Side-chain changes in a nanobody modelled against a 50S ribosomal protein

The site on this 50S ribosomal protein poses a mixed chemical problem. Its helices and loops present hydrophobic side chains close to acidic and basic ones, so a binder has to cover nonpolar surface without stranding polar groups away from water. The binder here is a 118-residue nanobody (VHH). All structures are models, and every statement about binding is a prediction drawn from the modelled interface, not a measurement.

Target sequence, possibly one domain of the protein: MGADLQEELLEIKALDESEKIADKVCKKLMSMQKVPEFPTGSVPIADAAKIYGRDQDWVRAGIVQGWLPIGIATRAGEKITKLSQMNSVYGRINYYISPKKLWEDTGILWQKSN

Starting nanobody: QVQLVESGGGLVQPGGSLRLSCAASGFTFSSYIMNWYRQVPGQGLEWVTSILENGYTIYADSVKGRFTVSRDNPKSTVSLQMNSLKPEDTGVYYCMAANIASPGYHHWGQGTQVTVSS

Residues are numbered sequentially along each chain, not by an antibody convention. Each variant is made from and compared with the current lead, initially the starting nanobody.

The first variant makes the change N35->D in CDR1, where the asparagine lies against target G107. Computed binding goes down sharply, and no reliable pose emerges. Aspartate has nearly the same shape, so the likely difficulty is a negative charge in a sheltered spot, or the loss of the amide's hydrogen-bond donor.

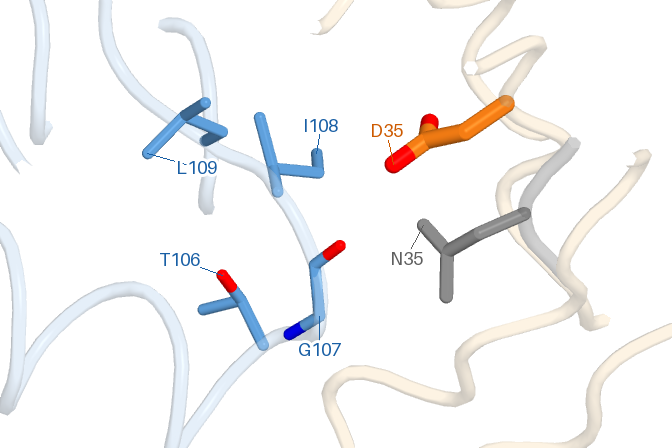
N35->D near target T106, G107, I108 and L109, with the old side chain gray, the new one orange and target residues blue, as in all close-ups. Only one of the repeated predictions is pictured each time, with dashes for its possible hydrogen bonds; a bond that most other predictions lack is treated as absent in the text.

N35->G removes the same side chain from beside target G107. This is predicted to be very harmful, leaving the placement of the nanobody uncertain. Glycine adds no charge, which suggests that the asparagine itself contributes, by filling space or supporting the local fold.

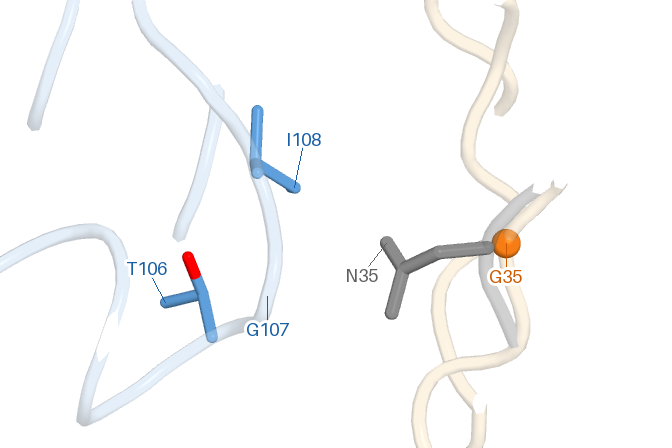
N35->G laid onto the earlier pose, beside target T106, G107 and I108.

In CDR3, M96->I replaces a methionine that also rests on target G107. Computed binding falls steeply, and the model settles on no trustworthy complex. Both residues are hydrophobic, but isoleucine branches next to the backbone and may lack the reach and flexibility to lie against a glycine.

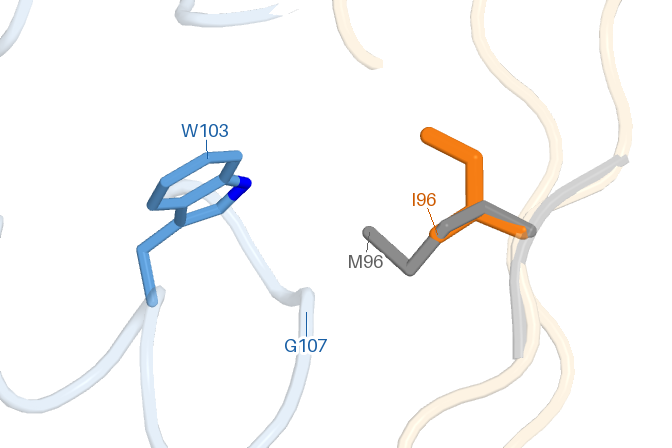
M96->I laid onto the earlier pose, with target W103 and G107.

P103->L and G104->L are made together in CDR3. The proline touches target D105, and the glycine shares a backbone-to-backbone hydrogen bond with target E104. The pair is predicted to be strongly harmful, with no dependable pose. Proline and glycine often shape turns, and two leucines may distort this one, although their effects cannot be separated.

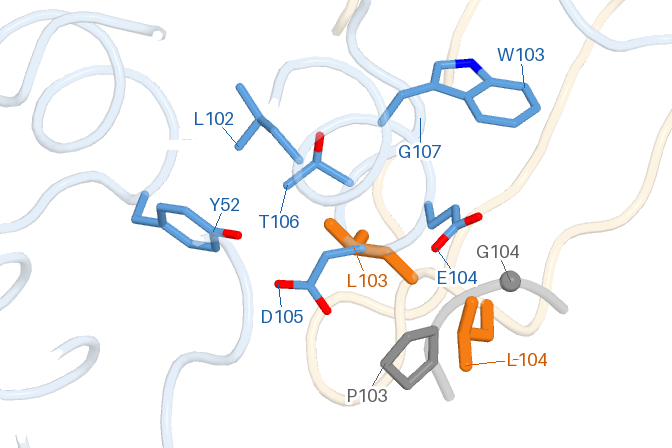
P103->L and G104->L laid onto the earlier pose, near target Y52 and L102 through G107.

Another CDR3 variant combines I100->Y with H106->I. The isoleucine contacts target D105, while the histidine lies against target W103 and E104 and hydrogen-bonds to the backbone of both. Computed binding drops a long way, and the docking is unresolved. An isoleucine side chain cannot make those bonds and tyrosine may crowd the loop, but either change could be responsible.

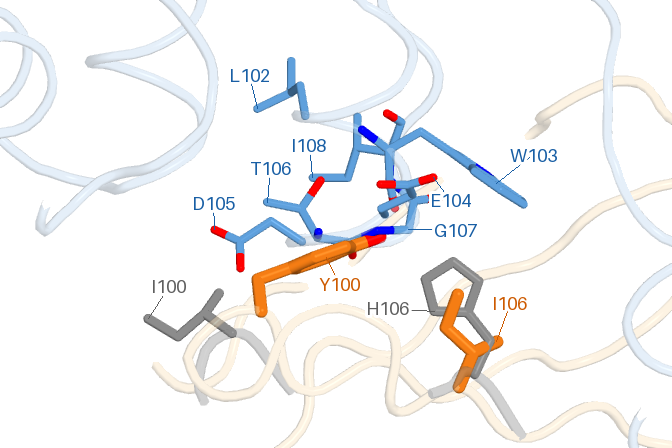
I100->Y and H106->I laid onto the earlier pose, along target L102 through I108.

I58->L in CDR2 is paired with N99->L in CDR3. The isoleucine touches target I51, and the asparagine only grazes target D105. The combination is predicted to be helpful and becomes the current lead. Binder L58 now reaches target K50, I51 and I108, whereas L99 stays marginal. Binder N35 gains a hydrogen bond to the backbone of target T106, and the backbone of binder A101 gains one to D105, while the G104 bond to E104 is lost. Better coverage of the hydrophobic patch is a plausible cause, but neither change is tested alone.

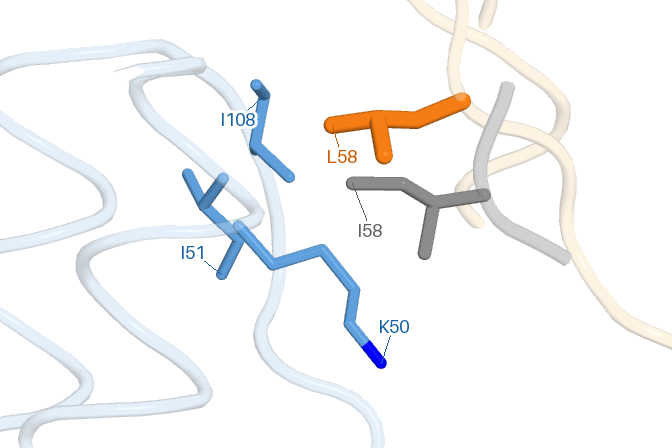
I58->L beside target K50, I51 and I108.

I33->L alters a CDR1 residue that sits against target T106. Computed binding goes down markedly. The pose shifts, putting L33 against target L29, and binder W47 and L58 lose their contacts with target L109 and I108, respectively. Isoleucine's particular branching may help seat the nanobody, since its isomer does not preserve the arrangement.

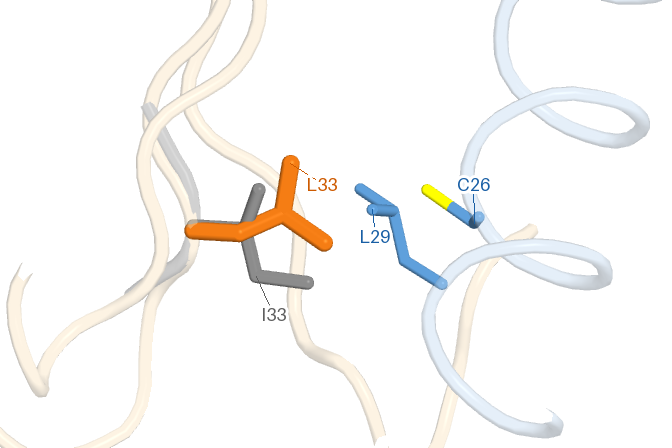
I33->L with the old binder laid onto the new pose, near target C26 and L29.

I100->T changes a CDR3 residue that, in the current lead, touches target Y52. Computed binding goes up, and the threonine is carried forward alongside L58 and L99. It lies against target D105 and T106. A smaller, more polar side chain probably suits these neighbours better, although no new hydrogen bond appears.

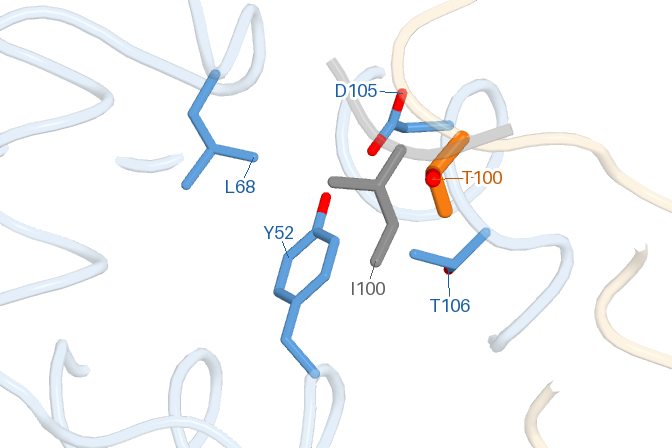
I100->T among target Y52, L68, D105 and T106.

S50->M lengthens a CDR2 side chain that contacts target I108. The change is predicted to be severely harmful, and no convincing complex forms. Methionine might seem a natural partner for isoleucine, but there is probably too little room for it.

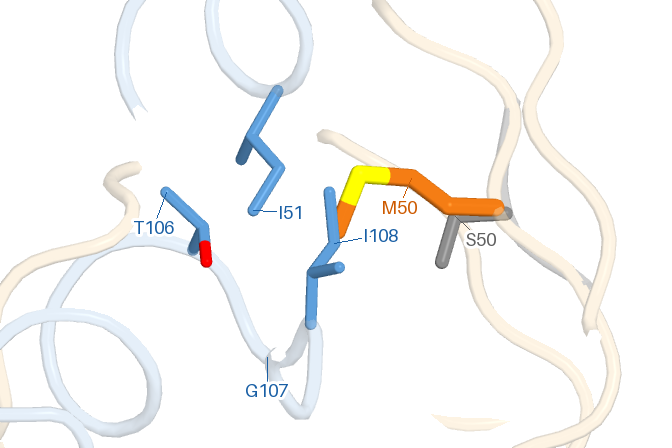
S50->M laid onto the earlier pose, with target I51, T106, G107 and I108.

L58->Y puts an aromatic ring where the leucine now meets target I51 and I108. Computed binding goes down, so leucine stays. The tyrosine touches target K50, I51 and I108 and hydrogen-bonds to the backbones of K50 and I51. However, binder N35 loses its bond to T106, and binder L52 loses contact with target Y52. The larger ring may win local contacts at the expense of the fit elsewhere.

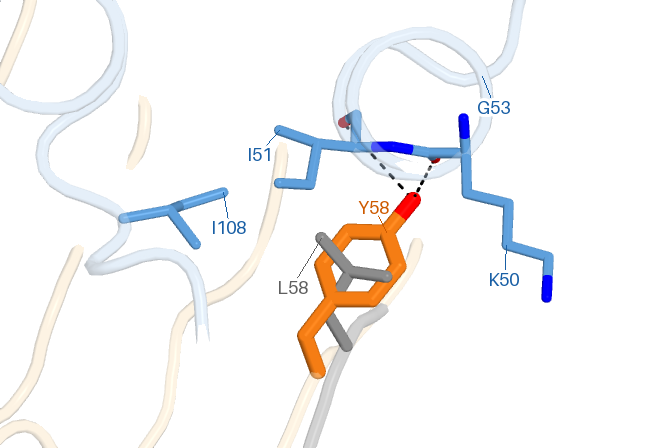
L58->Y near target K50, I51, G53 and I108.

N35->F and H106->Y are introduced together. The asparagine bonds to the backbone of target T106 and touches G107, and the histidine holds target W103 and E104 through contact and backbone hydrogen bonds. The pair is predicted to be highly harmful and yields no credible pose. Both changes enlarge residues that sit against target backbone, so crowding is plausible at either position.

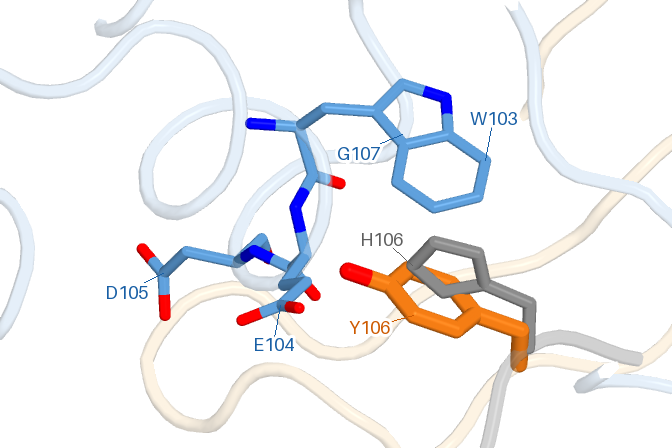
H106->Y laid onto the earlier pose, with target W103, E104, D105 and G107.

L99->Y replaces a CDR3 leucine that only brushes target D105. The change is predicted to be harmless, with computed binding about level, and is not kept. Tyrosine is just as peripheral. The G104 backbone bond to target E104 returns while the A101 bond to D105 disappears, an exchange that may roughly cancel.

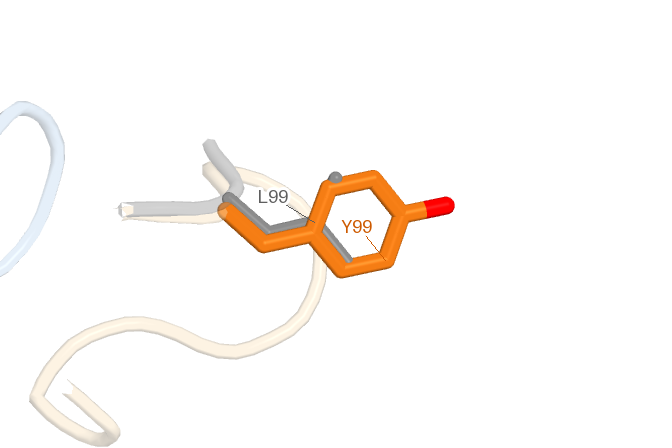
L99->Y, with no target residue close enough to be drawn.

A98->G removes the CDR3 methyl group that rests on target T106. Computed binding declines steeply. Glycine hardly reaches T106, and three hydrogen bonds vanish: binder N35 to T106, A101 to D105 and H106 to E104. The methyl probably fills a small pocket and steadies the loop, so its removal is felt beyond its own contact.

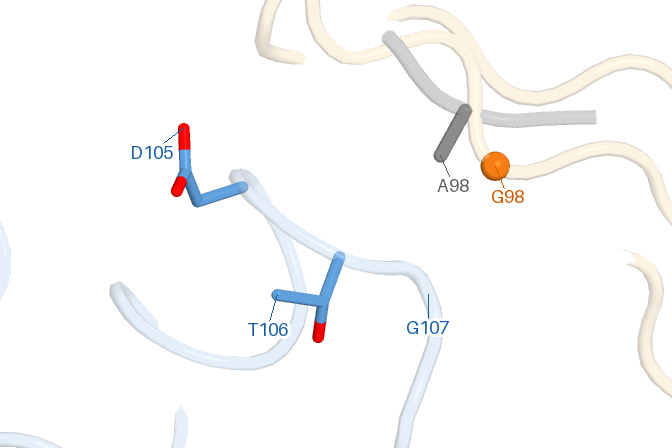
A98->G beside target D105, T106 and G107.

N35->Y, made alone, replaces the amide that bonds to the target T106 backbone and touches G107. It is predicted to be very harmful, with no well-defined pose. Together with the aspartate and glycine results, this suggests that the position needs both the size and the neutral polar character of asparagine.

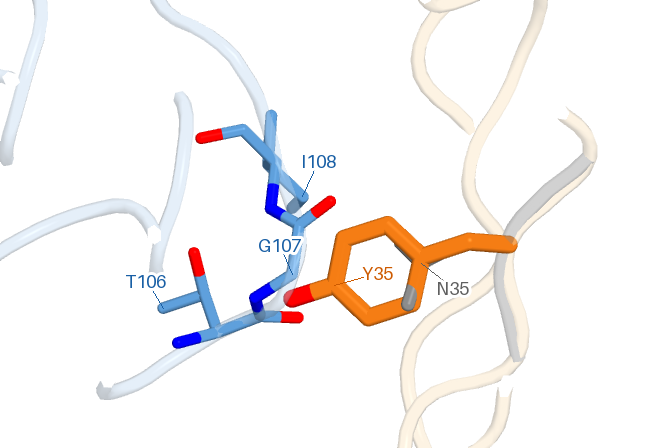
N35->Y laid onto the earlier pose, near target T106, G107 and I108.

H106->K places a positive charge where the histidine contacts target W103 and E104 and bonds to both backbones. Computed binding goes down, and histidine is retained. Lysine keeps both contacts and the E104 backbone bond but lacks the bond to W103, and it forms no salt bridge with the glutamate. A compact, rigid ring seems to suit this spot better than a flexible chain.

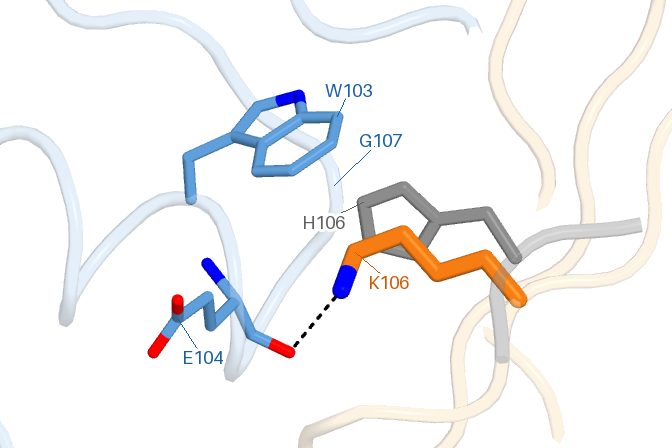
H106->K with target W103, E104 and G107.

A101->G trims a CDR3 residue whose backbone hydrogen-bonds to target D105. The change is predicted to be helpful and joins the current lead. The D105 bond persists, binder P103 gains contacts with target P69 and E104, and the G104 backbone bond to E104 returns. Glycine's freedom may let the loop make both bonds at once, where the preceding leads make only one.

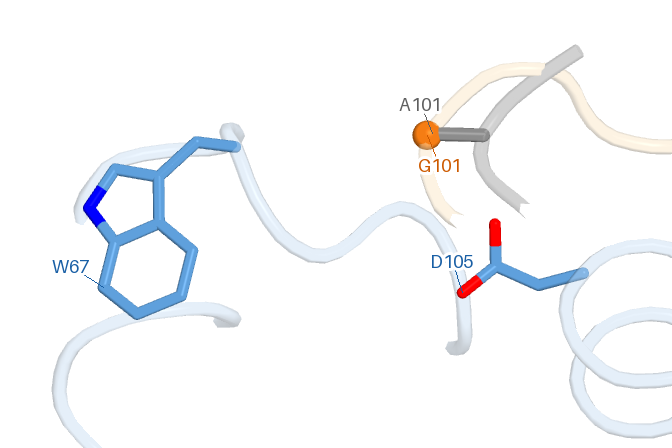
A101->G near target W67 and D105.

The best design overall carries I58->L, N99->L, I100->T and A101->G. Its computed binding is far above that of the starting nanobody, and its interface is modelled with confidence.

Final nanobody: QVQLVESGGGLVQPGGSLRLSCAASGFTFSSYIMNWYRQVPGQGLEWVTSILENGYTLYADSVKGRFTVSRDNPKSTVSLQMNSLKPEDTGVYYCMAALTGSPGYHHWGQGTQVTVSS

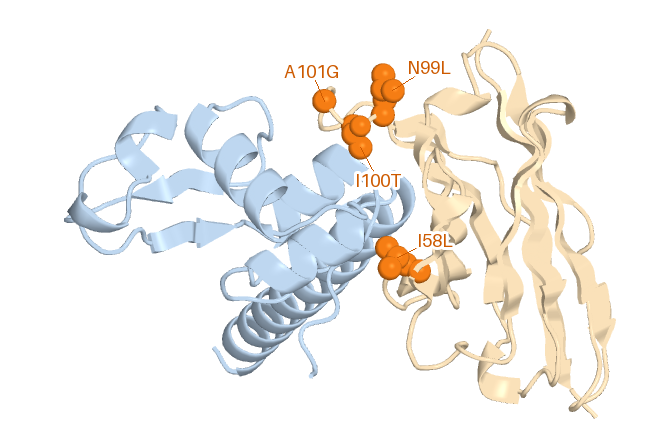
The final complex, with the target pale blue, the binder pale orange and the side chains that differ from the start as orange spheres.

The predictions favor a binder that closely follows target W103 through L109, largely by hydrogen bonding to its backbone. Around target T106 and G107, they favor isoleucine at binder position 33, asparagine at 35, methionine at 96 and alanine at 98. A small serine at 50 suits target I108, and histidine at 106 suits target W103 and E104. The framework contributes too, although it is not varied here: binder Y37 hydrogen-bonds to target W103 and G107, W47 covers I108, L109 and Q111, and L45, Y94 and W108 meet K34.

At the edges, the models prefer leucine to tyrosine at binder 58, beside target I51, and favor threonine at 100 and glycine at 101, next to target D105, with P103 and G104 left in place. Position 99 accepts leucine or tyrosine. The predictions argue against added bulk at 35 or 50, a new charge at 35 or 106, glycine at 35 or 98, and altered branching at 33 or 96, however conservative such changes look.